# Substitutions in a minibinder against a bacterial DUF2336 protein

The starting design is a 74-residue helical minibinder that lays its second and third helices against a bacterial DUF2336 domain-containing protein.

Target sequence: MQNDNSDITRSLFQNIQAMNVSEKLDLARKAGKEARSILMRDTNRLVQLAVIASPKITESEVLMIAGNRQINDEVLRHISTNREWMKNYQIKLALVNNPKTPLSIALKQVPYLKQRDLSLLAKSKAVPRPITILANQRMKEIRK

Starting design: QIEKVKLSEEETEEKLKELKDMIENGEEYGNEEELAKRFIKIFQELLMNENISPETEDKTVSYYVIFIEKFVNQ

The two are predicted to dock like this:
């Protein structure tokens, strides 16, 4: 008796794995969220960039990508250049806490963080020391 | 709330020179905590400049990293 695990989901993953780069780039622009999730795991940076640049990408997907520590840093930089996404506080926070985020981008977000998140960031062992130092200094300024 | 700033080219150059001076001569300031506070204030003013060029941004961040390594407790 076949179960649901032999169904469309396995077929989709296998089909995408068999694609060449050109096919993956085209799929990133057209496909739904499940296919984009699979494509974002591809090691090819052009595929990842095509996914984040997809006209169909949702803000919830962007937030998940911003928090993913295995994403190419060019993708994180792309997120930071989008004014609408950067209005989302949770996306700012995800980028700052992501060690793959380019340093200048992360540092620019620190002044906008709320006190609790800033305090947690100051204690983080996951991010570069320049970020934790700035967070600590910002905490001192708020408490005045 | 943090306000974005608009700095003239002249103001930007002055602030960069001040950061560089602090890196080169910071041992003479006497109070490491006050030095760090002043440095970070100027650093933030530069980084929050609406008109900051990518070149200036990179230099500002570079100076901050150098300052941290030289003057802030490991």
């Amino acid at each position: 008796m076949q179960n649901d695990n032999s169904d469309i989901t396995r077929s989709l993953f296998q089909n995408i794995q068999a694609m060449n780069v050109s096919e993956k780039l085209d799929l990133a622009r057209k496909a739904g969220k499940e296919a984009r999730s699979i494509l974002m795991r591809d090691t090819n940076r052009l595929v990842q960039l095509a996914v984040i640049a997809s006209p169909k990408i949702t803000e919830s997907e962007v937030l998940m990508i911003a928090g993913n520590r295995q994403i190419n840093d060019e993708v994180l930089r792309h997120i930071s250049t989008n004014r609408e996404w950067m209005k989302n506080y949770q996306i700012k926070l995800a980028l700052v806490n992501n060690p793959k985020t380019p340093l200048s981008i992360a540092l620019k977000q620190v002044p906008y963080l709320k006190q609790r998140d800033l305090s947690l960031l100051a204690k983080s062992k996951a991010v570069p020391r320049p970020i934790t130092i700035l967070a600590n200094q910002r905490m001192k300024e708020i408490r005045k | 709330q943090i306000e974005k700033v608009k700095l003239s080219e002249e103001e930007t150059e002055e602030k960069l020179k001040e950061l560089k001076d602090m890196i080169e001569n910071g041992e003479e300031y006497g109070n490491e905590e006050e030095l760090a506070k002043r440095f970070i204030k100027i650093f933030q003013e530069l980084l929050m400049n609406e008109n900051i060029s990518p070149e200036t941004e990179d230099k500002t961040v570079s100076y901050y990293v150098i300052f941290i390594e030289k003057f802030v407790n490991q």

Every structure and outcome here is computed rather than measured. Residues numbered above 100 belong to the target, and the others to the binder.

From helix 2, F43, Q44, L47 and M48 cover target L107, K108, P111, Y112 and L134, while I40 meets Q137. From helix 3, V61, Y64, I68 and V72 run from target L103 to P130 and I133. Binder E33 and E57 form salt bridges with K140 and K108. Each round is compared with the parent sequence, meaning the best design so far.

## Round 1: I2L+M48L+I68N+N73E

In complex with the target, this variant is predicted to have lower affinity. L2 loses target R138, L48 loses P111, and the E33 salt bridge disappears. E73 reaches I133, and N68 still touches it, but setting polar groups against this hydrocarbon side chain may be costly.

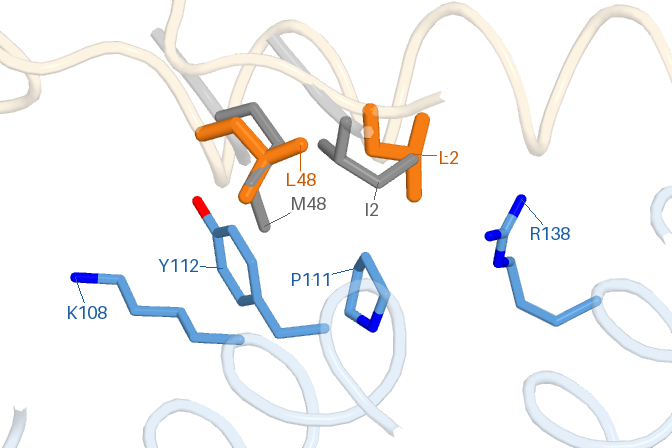
M48L and I2L near target P111, Y112 and R138, with old side chains gray, new ones orange and target residues blue. Each close-up shows one of several predicted models, with close polar atoms joined by dashes; the text follows the consensus of the predictions, so the two can differ.

## Round 2: I2D+K37Q+V61S+I68W

The predicted effect, in brief: far worse. The binder cannot be placed reliably, so there are no new contacts to read. V61 sits against target L103, S104 and L107 in the parent sequence, and a small, polar serine plausibly fills that space poorly.

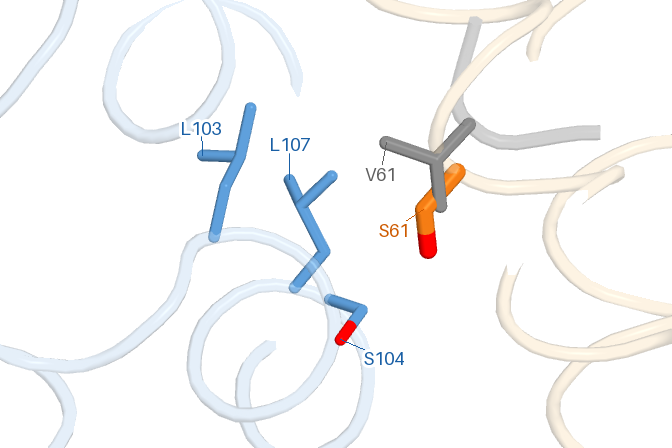
V61S beside target L103, S104 and L107.

## Round 3: M48L+V61I+Y64F+V72R

The computed call is much worse. I61 shifts from target L103 and L107 toward K108, and R72 gives up I133. F64 lacks the hydroxyl that bonded to the target backbone, while L48 keeps both partners. Lost hydrophobic contact along helix 3 may explain the drop.

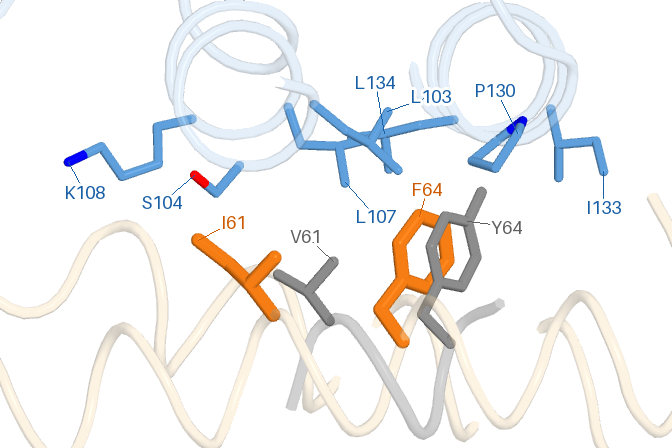
Y64F and V61I with target L103, L107, P130 and L134.

## Round 4: I2P+K4M+K37S

This combination is predicted to enhance affinity. P2 keeps target P111 and trades R138 for Y112, which M4 only grazes, as K4 did. S37 removes a positive charge close to target K144, so relief of repulsion is a plausible contributor. All three substitutions enter the parent sequence.

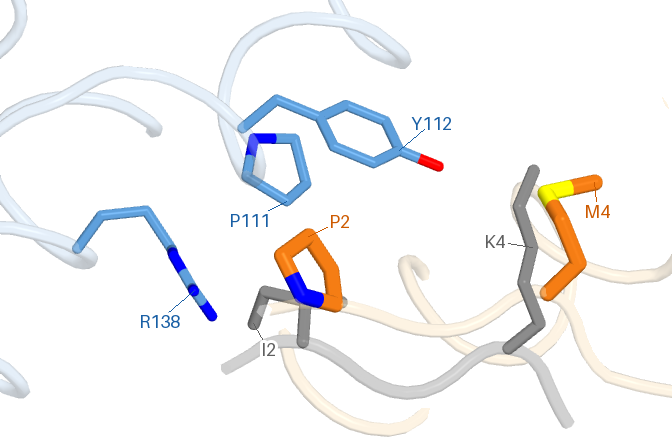
I2P and K4M near target P111, Y112 and R138.

## Round 5: P2Q+I40N+E57D

Summed up, the prediction is much worse. Q2 only brushes the target P111 and Y112 rings that proline rested against. N40 still meets Q137 and D57 still pairs with K108, but the E33 salt bridge and F43's contact with L107 go. The cost may be spread over several sites.

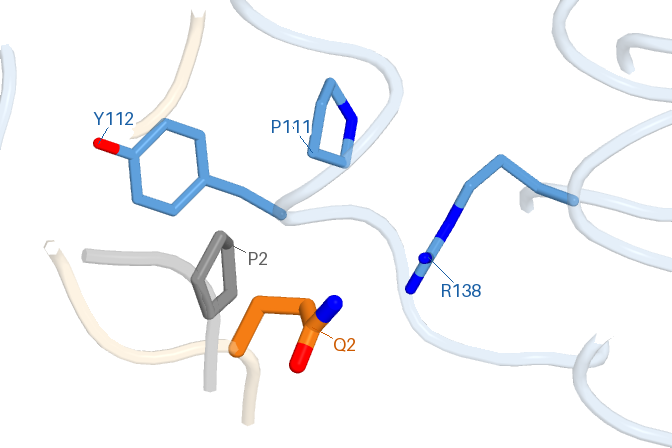
P2Q near target P111 and Y112.

## Round 6: Q44L+M48F+Y64F+N73D

The computed call is better. L44 gives target L134 a nonpolar partner, and F48 spans K108, P111 and Y112, where methionine was reaching only Y112. F64 gives up its backbone hydrogen bonds but adds I133 and L134 to its hydrophobic contacts. D73 forms a salt bridge with R129.

Y64F also appears in round 3, so its company evidently matters, and no one substitution can take the credit. All four are carried forward.

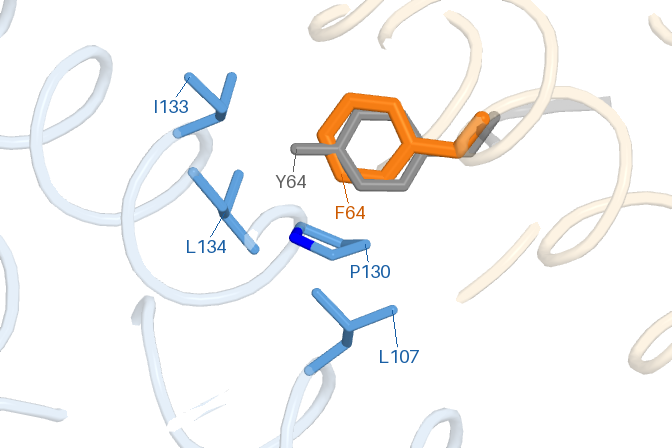
Y64F among target L107, P130, I133 and L134.

## Round 7: S37N+F48W+I68E

This variant is predicted to reduce affinity sharply, and no dependable bound structure emerges. E68 would bring a charge against nonpolar target P130 and I133, and tryptophan may be too bulky for position 48. Both explanations rest on the parent structure.

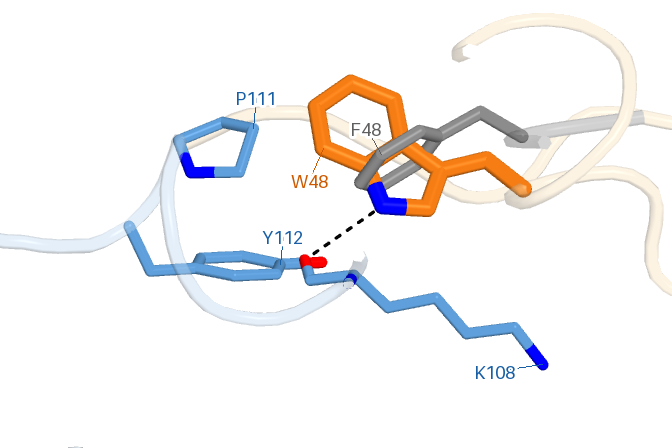
F48W beside target K108, P111 and Y112.

## Round 8: L44F+F48L+E57H+F64W

In a word, the prediction is worse. F44 spreads across more of the target and W64 adds a hydrogen bond to the P130 backbone. However, H57 forfeits the K108 salt bridge, L48 leaves K108, and V72 slips off I133. Extra contact from larger rings apparently does not compensate.

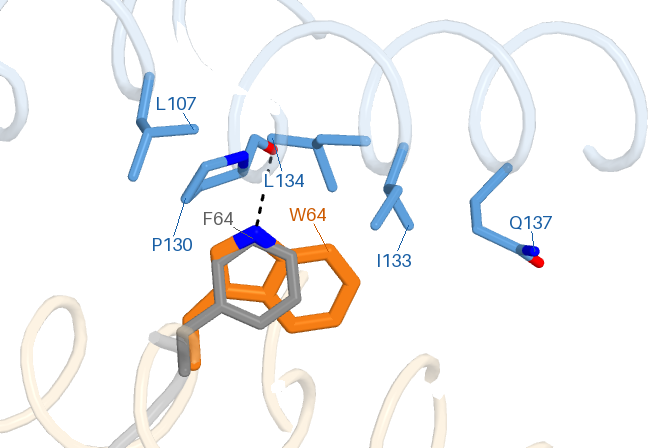
F64W among target L107, P130, I133 and L134.

## Round 9: F43Y+L44E+F64L

The computed call is far worse, with the binder's placement uncertain. E44 would set a carboxylate against target L134, and L64 removes the ring that spans L107, P130, I133 and L134. Either could undermine the hydrophobic center, and a contribution from Y43 cannot be excluded.

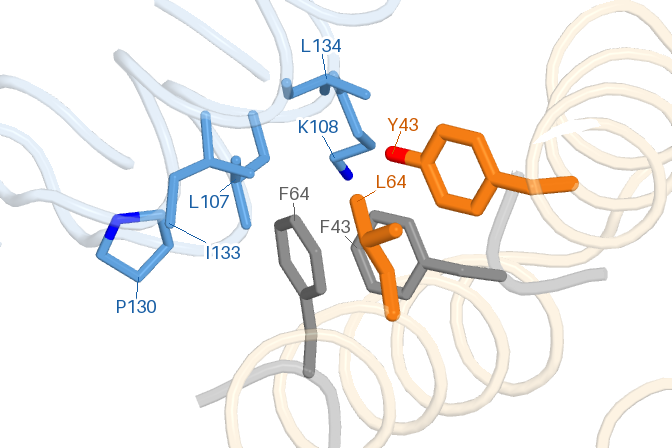
F64L and F43Y near target L107, P130, I133 and L134.

## Round 10: F43L+F48M+D73V

These substitutions are predicted to be roughly affinity-neutral, and the parent sequence stays. L43 loses what was only a glancing contact with target L107, M48 retains just Y112, and V73 drops the R129 salt bridge. Neither that bridge nor the ring at 48 appears indispensable.

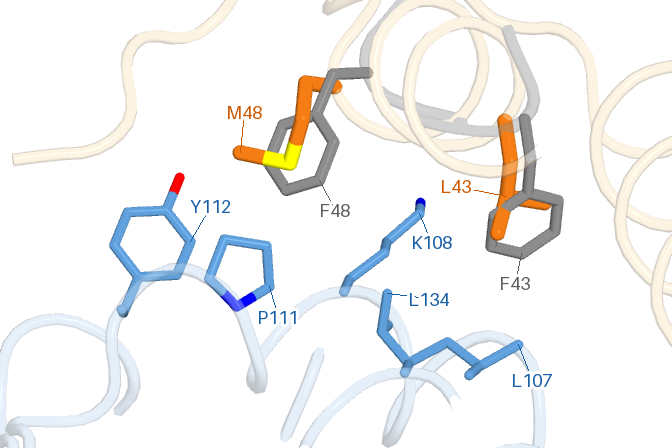
F48M and F43L near target L107, P111 and Y112.

## Round 11: E33R+L47F+F48Y+E57D

The short version of the prediction is much worse. Y48 bonds to the target L107 backbone but leaves K108 and Y112, and D57 keeps its salt bridge but loses S104. R33 makes no stable contact. F47 extends to S104, while F64 leaves I133 and L134, suggesting that added bulk unsettles the fit.

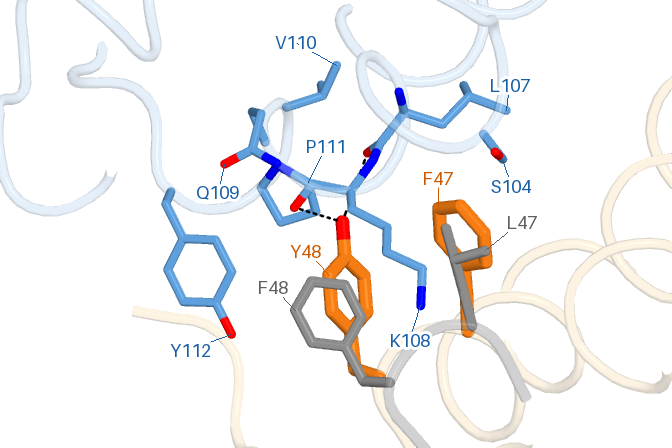
F48Y and L47F near target S104, L107, K108, P111 and Y112.

## Round 12: I40V+F64M+I68L

The computed call is far worse. V40 and L68 keep their partners, but M64 merely skims target P130, and both L47 and V61 lose L107. A flexible side chain seems a poor replacement for the broad ring at 64, consistent with leucine in round 9.

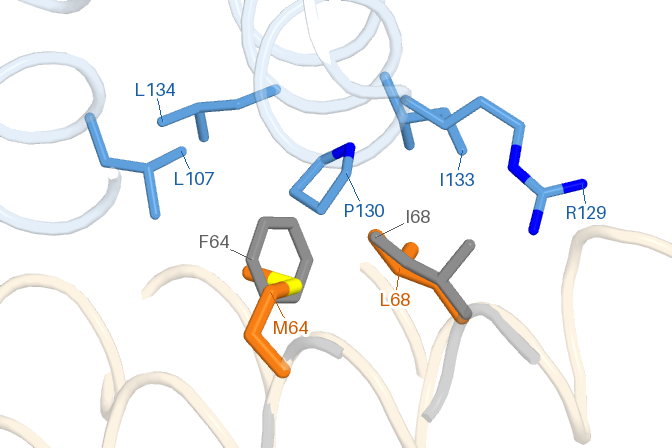
F64M and I68L with target L107, P130, I133 and L134.

## Round 13: P2A+E33A+I68Y+D73E

A large loss of affinity is predicted for this variant. A2 keeps its partners, A33 loses only a faint contact with target K140, and E73 still pairs with R129. Y68 adds R129 while neighboring F64 loses I133, which might reflect crowding. The contacts do not explain so large a drop.

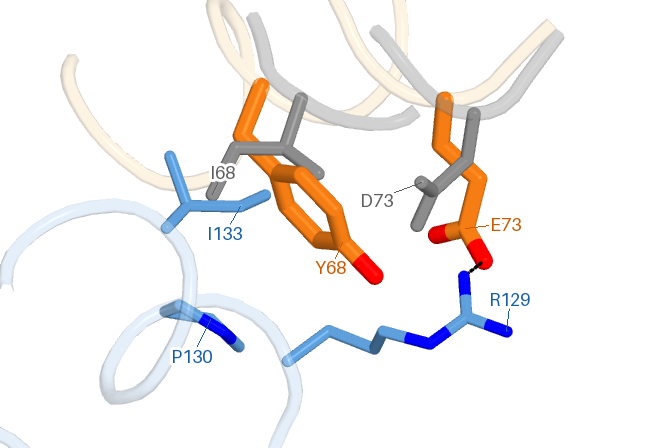
I68Y and D73E beside target R129, P130 and I133.

## Round 14: E33Q+L47F+F48A

Put simply, the prediction is much worse. Q33 drifts from target K140, and F47 touches the same residues as leucine did. A48 loses K108, P111 and Y112 altogether, presumably because a methyl group cannot reach them. L47F also features in round 11, so it shares the suspicion.

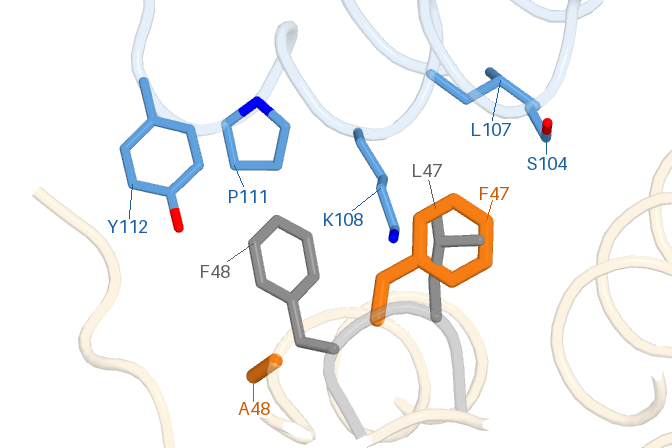
L47F and F48A near target L107, K108, P111 and Y112.

## Round 15: F48W+V61I+V72K+D73E

The computed call is far worse. W48 stays against target P111 and Y112 and bonds to the K108 backbone. Helix 3 fares less well: I61 loses L103, K72 and F64 leave I133, and E73 has no salt bridge. As in round 3, enlarging 61 and placing a cation at 72 accompany thinner hydrophobic contact.

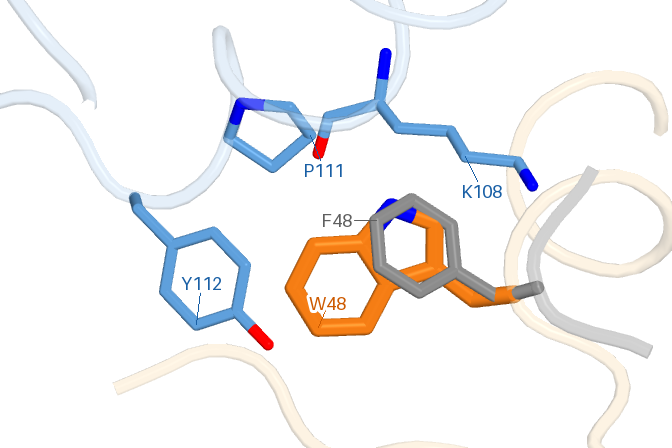
F48W with target K108, P111 and Y112.

## Round 16: E33L+L44M+E57A+V72I

This set is predicted to reduce affinity. M44 adds target P111, I72 keeps I133, and L33 sits clear of the target. A57 loses both the S104 hydrogen bond and the K108 salt bridge, a likely cost, although F64 also loses L134.

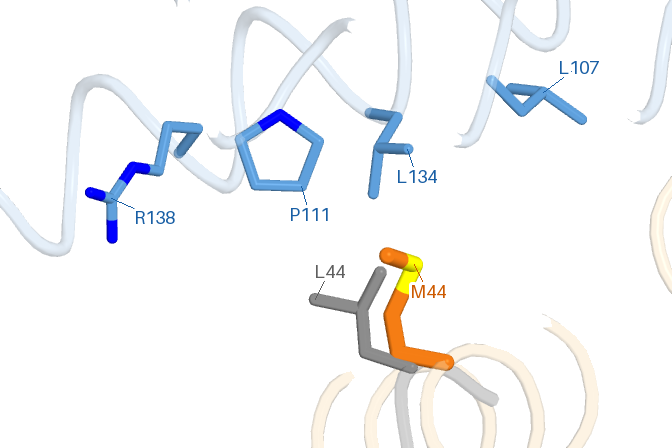
L44M near target P111 and L134.

## Round 17: P2G+I40V+F48L

Summed up, the prediction is about the same, so the parent sequence is kept. G2 scarcely reaches target Y112, but V40 holds Q137, L48 matches all of phenylalanine's partners, and L44 gains P111. This tolerance suggests that I40V is not the main problem in round 12, nor F48L in round 8.

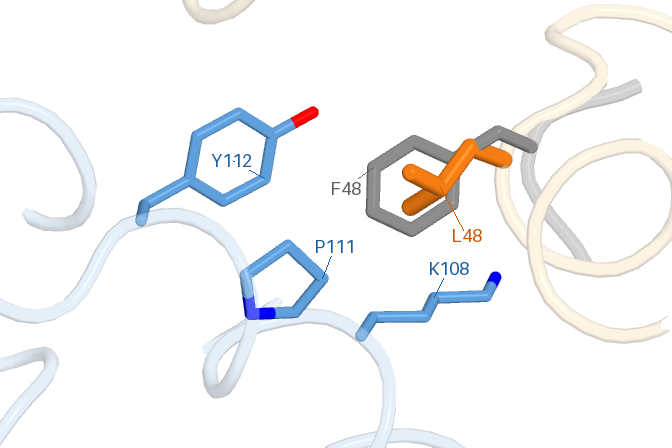
F48L beside target K108, P111 and Y112.

## The final design

The best design comes from round 6 and carries I2P+K4M+K37S+Q44L+M48F+Y64F+N73D. It is predicted to bind better than the starting design, with a confidently modelled interface.

Final sequence: QPEMVKLSEEETEEKLKELKDMIENGEEYGNEEELASRFIKIFLELLFNENISPETEDKTVSYFVIFIEKFVDQ

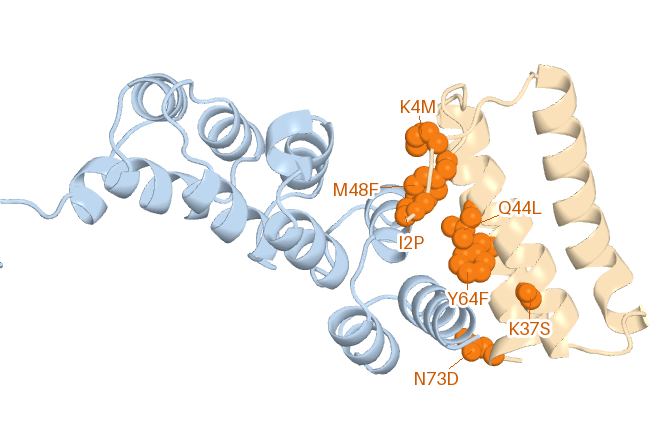
The whole final complex, with the target pale blue, the binder pale orange and side chains that differ from the start shown as orange spheres.

## What this target wants from a binder

Because substitutions come in groups, preferences at individual positions are inferences. The predictions favor a closely fitted hydrophobic center over target L107, P130, I133 and L134. Binder position 64 carries it, ideally as phenylalanine, supported by L44, L47, V61, I68 and V72. Every variant replacing L47, V61 or I68 is predicted to bind less well, even when the replacement is similar.

Over target P111 and Y112, the predictions favor a medium-to-large nonpolar side chain at binder 48: phenylalanine, with leucine or methionine tolerated. Alanine, tyrosine and tryptophan there occur only in variants with large computed losses.

At the rim, glutamate at binder 57 is favored, reaching both target S104 and K108. Aspartate at 73 complements target R129 but appears optional, and positions 2, 40 and 43 allow some variation.

The predictions argue against polar or charged replacements at binder 61 and 68, a charge at 44 or 72, and leucine or methionine at 64. They also suggest, less firmly, keeping positive charge at binder 37 away from target K144.